# Refining a Minibinder Against a Methanosarcina AMP-Binding Protein

The target was an AMP-binding protein from Methanosarcina sp.

Target sequence: MIIDAYITEHARKTPHQTALEDGKNSISYSCLDEDINIIASSLTDFEHCRFAILAESGMHYIKILMAVYRSGNIAIPLPIELPGLSLERILDAACINNIIATKKQYLRFEDGFFERFGTVIVVSSDTSVKILRKEIKAETNTSEMRLVLYTSGT

Starting binder: NREEIKVKLKYLPRDELMNLILDVFKDIYEVFLEYVKKNKNEEEKKKKEEKLEKLFKEASEFVKKFFKSGVSIAELLDFLQKFIKKFAEIV

Co-folded model of the target and the binder:
Amino acid sequence: MIIDAYITEHARKTPHQTALEDGKNSISYSCLDEDINIIASSLTDFEHCRFAILAESGMHYIKILMAVYRSGNIAIPLPIELPGLSLERILDAACINNIIATKKQYLRFEDGFFERFGTVIVVSSDTSVKILRKEIKAETNTSEMRLVLYTSGT
Amino acid sequence: NREEIKVKLKYLPRDELMNLILDVFKDIYEVFLEYVKKNKNEEEKKKKEEKLEKLFKEASEFVKKFFKSGVSIAELLDFLQKFIKKFAEIV
């Protein structure tokens, strides 16, 4: 991913140059690279796994998206305006077992919404990461979808 | 003062961020295509594959037009979420 290499290069060459800004807050290339690494470190045991992203638009969204790709995984961003039933439909079609949410979005949903996921990771506003549940199923995602189709027939 | 919609990526190269979004669309397309290919009804599978490919091409062209027109990266992220909904409606 070319943008990931761009961030890494500028974190080394121009670490104090502003990489992102959102009106009130700015972040340098070195801090952005570090924040992406903090989130990606929670994903080191996952490879080619699908991660739903439940995040508001903003700097955290970019950090989470880039961390999923830096760790060698696949991002499935969720439209957060949709009700939980509509989100469940997207999650079923994409065979999603893993989710990363901002704390703001995590607190918006009832606990029942998150019970479907084997892996739940929450990213706070200070970029601290809490792994609430962890289950690695890279090959199982395909098997789980096929199993669900057969068992719904019973 | 709407932080959820006003992220400005003033200093990141616009081309590389656009390419990230196109790569995300490609990954999403392949994920949903994999699901559709497991459908045992060959007529329904073929129709859904065609719809997914058409949507992927339309989404990719839309993102490229955004890049040429100079629109904000926050708008690109919003479109990413909307197109994921459309992919899911096909499957």
């Amino acid at each position: 991913m070319i943008i990931d290499a761009y961030i890494t290069e500028h974190a080394r060459k121009t670490p104090h140059q502003t990489a992102l800004e959102d009106g009130k807050n700015s972040i340098s290339y070195s801090c952005l690279d570090e924040d992406i690494n903090i989130i990606a470190s929670s994903l080191t045991d996952f490879e080619h796994c699908r991660f739903a992203i439940l995040a508001e638009s903003g700097m955290h969204y970019i950090k989470i998206l880039m961390a999923v790709y830096r760790s060698g995984n696949i991002a499935i961003p969720l439209p957060i305006e949709l009700p939980g039933l509509s989100l469940e439909r997207i999650l079923d079609a994409a065979c999603i077992n893993n989710i990363i949410a901002t704390k703001k979005q995590y607190l918006r949903f009832e606990d029942g919404f998150f019970e479907r996921f084997g892996t739940v990771i929450v990213v706070s506003s200070d970029t601290s990461v809490k792994i609430l549940r962890k289950e690695i199923k890279a090959e199982t995602n395909t098997s789980e979808m096929r199993l669900v189709l057969y068992t719904s027939g019973t | 003062n709407r932080e959820e919609i006003k992220v400005k990526l003033k200093y990141l190269p616009r081309d590389e961020l656009m390419n990230l979004i196109l790569d995300v669309f490609k990954d999403i397309y392949e994920v949903f295509l994999e699901y559709v290919k497991k459908n045992k009804n060959e007529e329904e599978k073929k129709k859904k594959e065609e719809k997914l490919e058409k949507l992927f091409k339309e989404a990719s062209e839309f993102v490229k037009k955004f890049f040429k027109s100079g629109v904000s990266i926050a708008e690109l992220l919003d479109f990413l979420q909307k197109f994921i909904k459309k992919f899911a409606e096909i499957v």

All structures and effects on binding described here were computed, and none was tested by experiment.

## 1. G70P

The change G70P ranked better than the starting binder, and this candidate became the working design. Neither glycine nor proline at this loop position made steady contact with the target. The binder shifted, however, bringing its Leu12, Lys38 and Ile73 against target Ile3, Tyr150 and Leu20, respectively. Proline restricts the backbone, so it may have helped by stiffening the loop before helix 4.

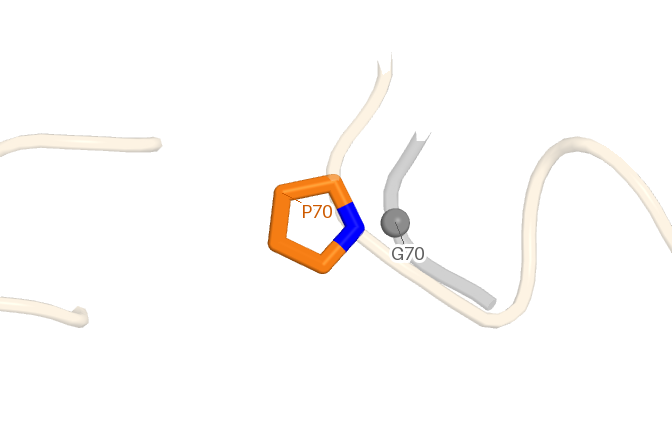
G70P, with the old binder laid onto the new pose, shows the old side chain in gray and the new in orange; target residues, blue in close-ups, are too distant to appear. Throughout, dashed lines are the polar contacts of just the one model drawn; a bond that most other predictions lack is treated as absent in the text.

## 2. K10R, D23N, F32Q

Combining K10R in helix 1 with D23N and F32Q in helix 2 gave a candidate that ranked far worse and was discarded. It could not be placed reliably on the target. Binder Lys10 and Asp23 had only grazed the surface, whereas Phe32 had rested on target Ala93. Making that hydrophobic contact polar was a plausible cause, but the changes were not tested separately.

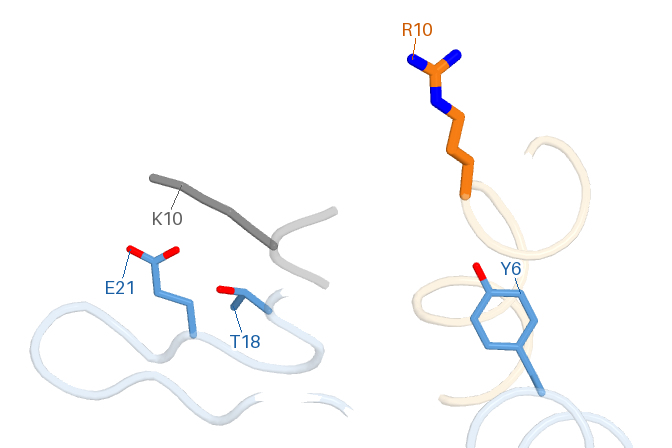
K10R is laid onto the earlier pose, beside target Tyr6, Thr18 and Glu21.

## 3. D27S

D27S ranked worse, so aspartate stayed. Binder Asp27, in helix 2, had formed a hydrogen bond to target Tyr69 and lain against target Ile74. Serine only brushed them, probably being too short to keep the bond. The pose also shifted, separating binder Val31 from target Arg50 and binder Phe32 from target Ala93.

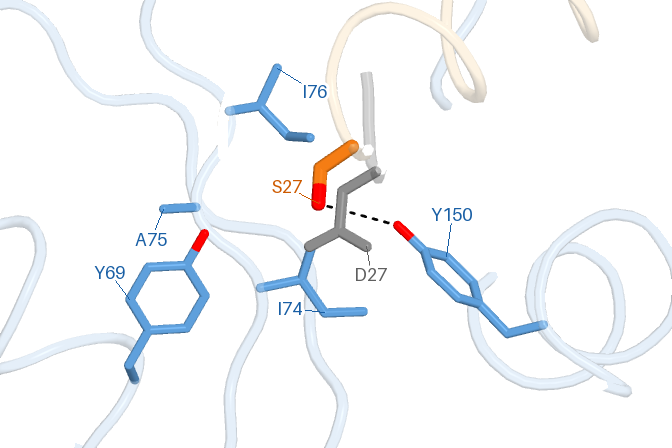
D27S is shown with target Tyr69, Ile74, Ala75 and Ile76.

## 4. L20N, L33V, E34R

With L20N, L33V and E34R in helix 2, the candidate ranked far worse and was dropped. No dependable bound arrangement emerged. Binder Leu20 had nestled against target Met1 and Met66, nonpolar partners poorly suited to asparagine. Binder Glu34 had formed a salt bridge with target Arg50, which another arginine would tend to repel. Either seemed a likelier cause than the change at binder Leu33, which had no steady contact.

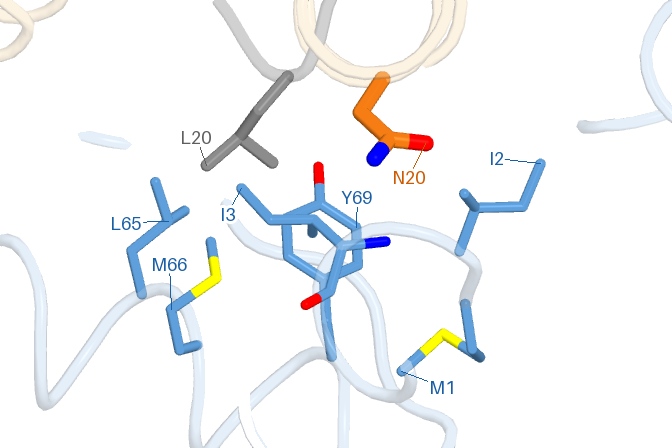
L20N appears among target Met1, Ile3, Leu65, Met66 and Tyr69.

## 5. D27Q, K38R, A74I

The candidate carrying D27Q, K38R and A74I ranked worse and was not kept. Binder Gln27 reached target Ile74 and Arg146 but lacked the hydrogen bond to target Tyr69. Farther along helix 2, Arg38 lost the lysine's contact with target Tyr150, while Ile74 in binder helix 4 met target Ser57. As with D27S, the missing hydrogen bond may have outweighed the new contacts.

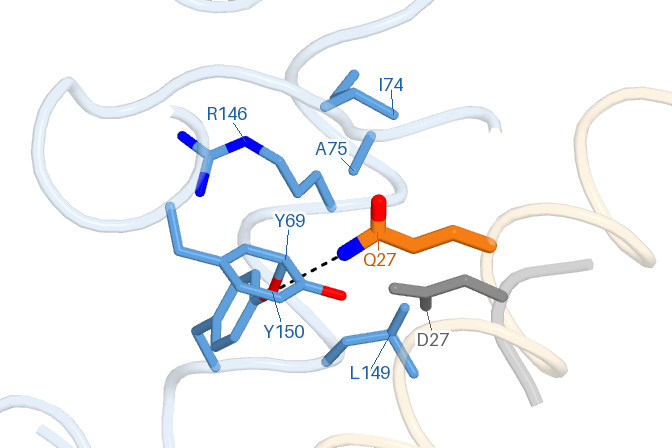
D27Q is drawn near target Tyr69, Ile74, Arg146 and Tyr150.

## 6. I84V

I84V ranked better and joined the working design. In binder helix 4, isoleucine had touched target Pro77, and valine met both Pro77 and Pro79. Binder Ile28 also gained contact with target Pro77, and binder Gln81 with target Leu78, although binder Lys38 left target Tyr150. A smaller, still hydrophobic side chain apparently let both helices settle around this proline-containing stretch.

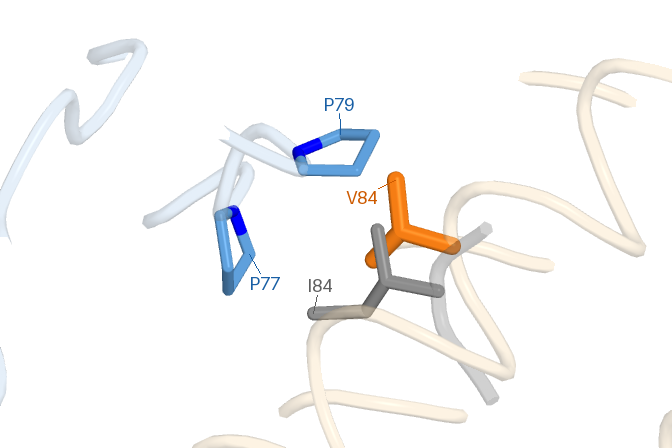
I84V is shown beside target Pro77 and Pro79.

## 7. L17I, I28F, E34D, A74V

Together, L17I, I28F, E34D and A74V ranked far worse and were rejected. In binder helix 2, Ile17 nearly lost target Ile3, the shorter Asp34 no longer paired with target Arg50, and Phe28 spread across target Ile76 and Pro77. Binder Val74 remained peripheral. The bulky ring may have crowded the interface, but no single change could be blamed.

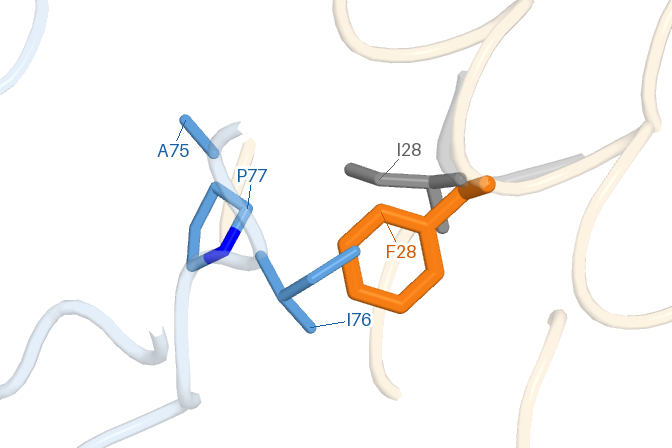
I28F appears with target Ala75, Ile76 and Pro77.

## 8. Y11F, L12I, E34Y, I73V

A candidate with Y11F, L12I, E34Y and I73V ranked about the same, leaving the working design unchanged. In a shifted pose, binder Phe11 only skimmed the target. Its loop neighbor Ile12 kept just target Ile3 from leucine's broad set of contacts, and binder Val73 kept only target Ile62. Binder Tyr34 exchanged the salt bridge for packing against target Thr140, Met145 and Val148. Gains may have offset losses, and the salt bridge was dispensable in this combination.

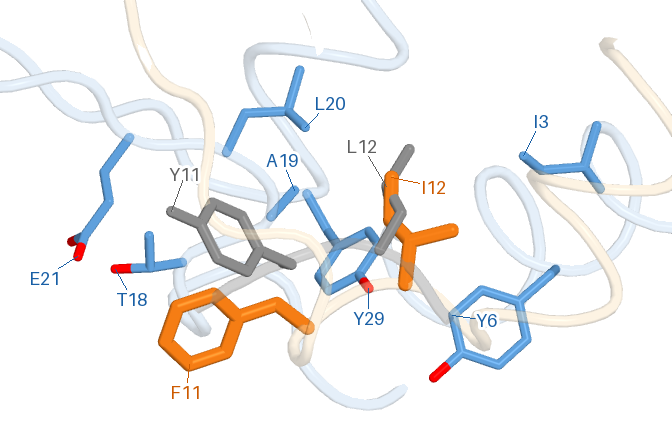
L12I and Y11F are shown with target Ile3, Tyr6, Ala19, Leu20, Glu21 and Tyr29.

## 9. Y11K

On its own, Y11K ranked worse, and tyrosine was retained. Binder Tyr11 had leaned on target Glu21. Despite its opposite charge, lysine formed no salt bridge there, making only a backbone hydrogen bond to target Tyr29. Since phenylalanine had been tolerated in candidate 8, this loop position may have preferred an aromatic ring.

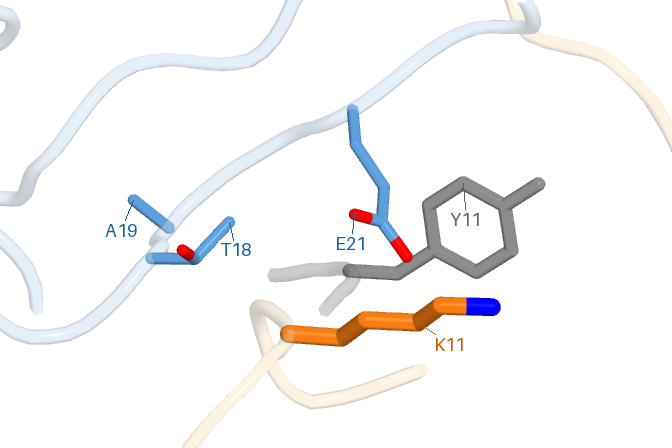
Y11K is drawn beside target Thr18, Ala19 and Glu21.

## 10. L12V, K38E, I73V, L76A

The combination of L12V, K38E, I73V and L76A ranked far worse and was set aside. Binder Leu12 had contacted target Ile3, Ile7, Leu20, Tyr29 and Met66, with a backbone hydrogen bond to target Ala19. In the shifted pose, Val12 made only a backbone hydrogen bond to target Tyr6, and binder Glu38, Val73 and Ala76 had no steady target partners. Shrinking several hydrophobic side chains at once may have loosened both the interface and the binder's core.

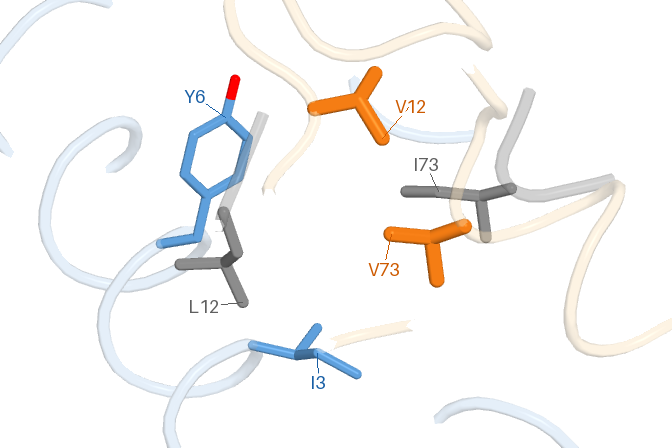
L12V and I73V appear with target Ile3 and Tyr6, with the old binder laid onto the new pose.

## 11. L80N

L80N ranked worse, so leucine remained. Binder Leu80, in helix 4, had no steady target contact in the working design, whereas asparagine hydrogen-bonded to target Tyr61 and touched target Pro77. These gains did not explain the result. Binder Ile28 lost its own contact with that proline, and partly burying a polar amide may have cost more than the new bond repaid.

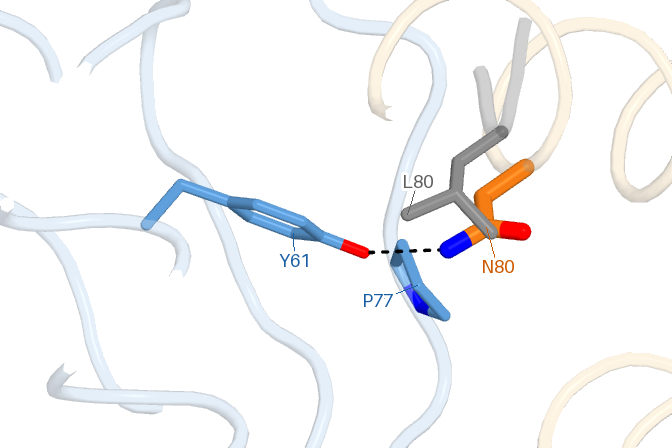
L80N is shown with target Tyr61 and Pro77.

## 12. E16I, D23Q, F32Y

The helix 2 changes E16I, D23Q and F32Y ranked better as a group, and all were carried forward. Binder Ile16 kept glutamate's contacts with target Ile2 and Ile3 and added Tyr6. Binder Gln23 reached target Met1 and Tyr69, where aspartate had only grazed the tyrosine. At binder position 32, the ring moved from target Ala93 to Ile90 and Ala94. Removing charges beside largely nonpolar surfaces plausibly helped, though individual contributions remained unknown.

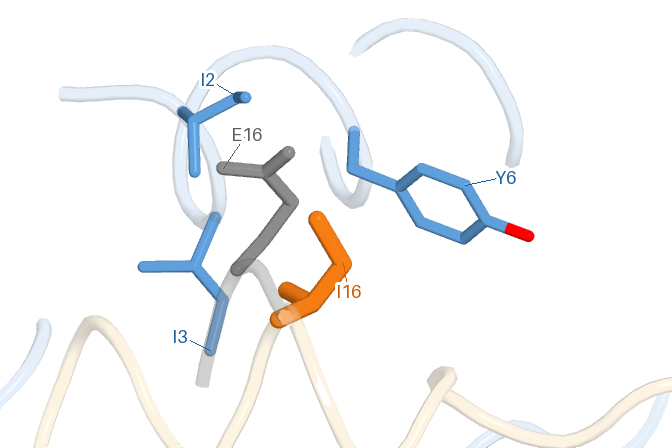
E16I appears beside target Ile2, Ile3 and Tyr6.

## 13. E4K

E4K ranked about level with the working design and was not adopted. Neither side chain at this helix 1 position engaged the target, which probably explained why reversing the charge mattered little.

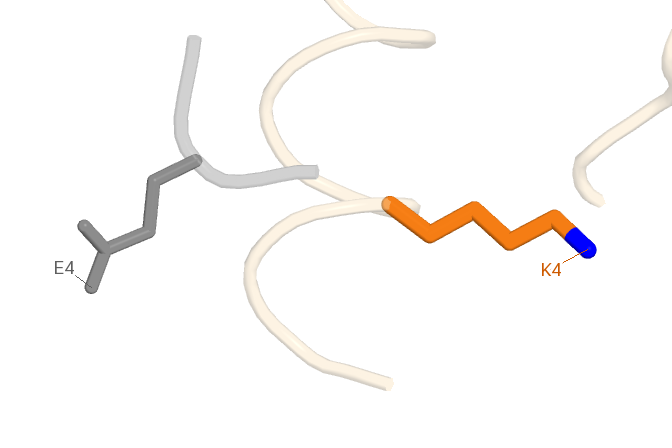
E4K is shown with the old binder laid onto the new pose and no target residue near enough to draw.

## 14. V7L, L12P, K65S, V91L

With V7L, L12P, K65S and V91L, the candidate ranked better and became the working design. Binder Pro12 rested on target Ala19 and Leu20, giving up leucine's wider contacts and its backbone hydrogen bond. At the binder's C-terminus, Leu91 met target Ile90, whereas valine had met Ala93. Binder positions 7 and 65 stayed out of steady contact, while binder Lys85 gained contact with target Glu81. A stiffer loop or better terminal packing could have contributed, but neither was isolated.

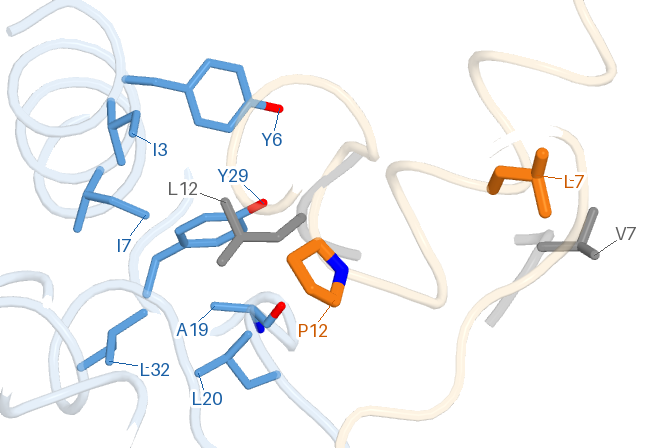
L12P and V7L are drawn with target Tyr6, Ile7, Ala19, Leu20 and Tyr29.

## 15. L9A

The L9A candidate ranked about the same, and the working design kept leucine. In binder helix 1, Leu9 had only brushed target Gln17 and Thr18, and alanine was similarly marginal near target Tyr6, Gln17 and Tyr29. The larger side chain apparently added little at this edge.

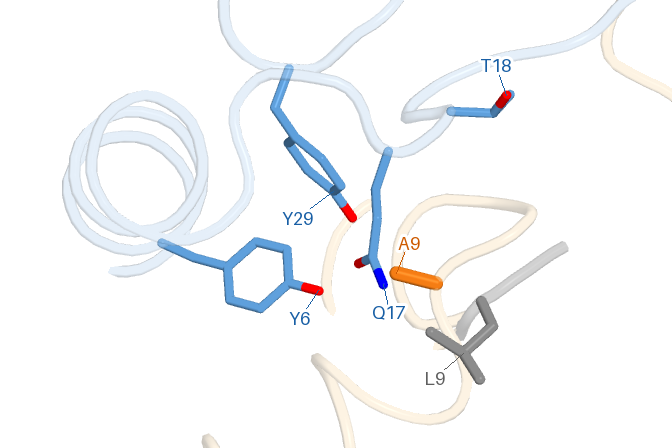
L9A is shown near target Tyr6, Gln17, Thr18 and Tyr29.

## 16. K26E, D27N, I73F, L77R

K26E, D27N, I73F and L77R together ranked far worse and were discarded. In binder helix 4, Phe73 reached target Ile3, Ile7, Leu20 and Tyr29, and Arg77 added hydrogen bonds and a salt bridge, the latter with target Asp22. Binder Glu26 met target Arg146. However, the pose shifted, binder Asn27 lacked the hydrogen bond to target Tyr69, and binder Leu20 left target Leu65 and Met66. The bulkier residues may have gained their contacts at the expense of helix 2.

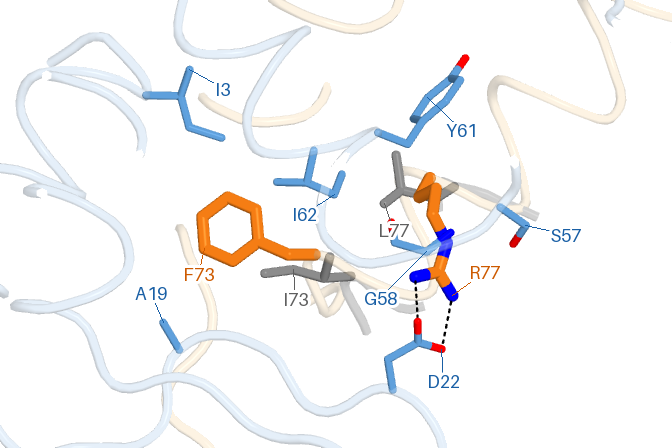
L77R and I73F appear with target Ile3, Asp22, Ser57, Gly58, Tyr61 and Ile62, with the old binder laid onto the new pose.

## 17. L20K

L20K ranked far worse and was rejected. Binder Leu20 had sat against target Leu65, Met66 and Tyr69, and with lysine the binder could not be positioned with confidence. Burying a charge in this hydrophobic patch was probably too costly, a reading consistent with the polar asparagine in candidate 4.

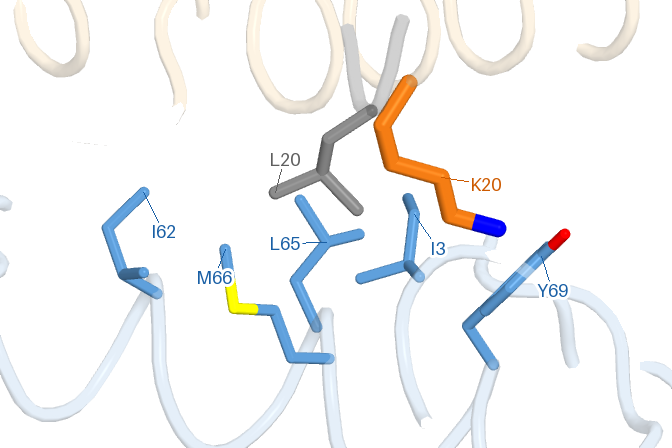
L20K is shown among target Ile3, Ile62, Leu65, Met66 and Tyr69.

## The final design

Candidate 14 was the best overall and ranked far better than the start, with a confidently predicted interface. It carried V7L, L12P, E16I, D23Q, F32Y, K65S, G70P, I84V and V91L.

Final sequence: NREEIKLKLKYPPRDILMNLILQVFKDIYEVYLEYVKKNKNEEEKKKKEEKLEKLFKEASEFVKSFFKSPVSIAELLDFLQKFVKKFAEIL

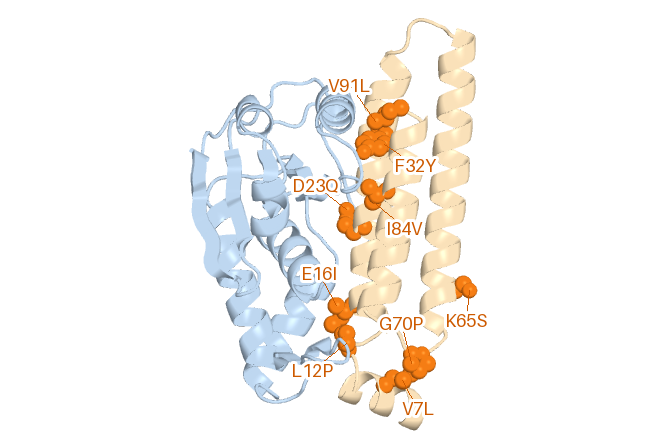
The final complex shows the target in pale blue, the binder in pale orange, and side chains that differ from the start as orange spheres.

## What this target wants from a binder

The predictions favored a mostly hydrophobic face built from binder helices 2 and 4. Single changes supported leucine at binder position 20 against target Leu65, Met66 and Tyr69, aspartate at 27 to hydrogen-bond with target Tyr69, and a compact valine at 84 against target Pro77 and Pro79. They also favored a nonpolar Leu80, an aromatic Tyr11 and, away from the interface, Pro70 in the binder.

Binder Pro12, Ile16, Gln23, Tyr32 and Leu91 were favored only within groups of changes. They placed uncharged side chains against the target's N-terminal region and its helix bearing Ile90. Salt bridges from binder Glu34 to target Arg50 and from binder Lys85 to target Glu81 supplemented this packing, though neither was shown to be essential.

The predictions disfavored polar side chains at binder positions 20 and 80, every tested replacement of Asp27, and combinations that brought bulkier residues to position 28 or to 73 and 77. Added contacts alone did not earn a better rank when those of binder Leu20 or Asp27 were sacrificed.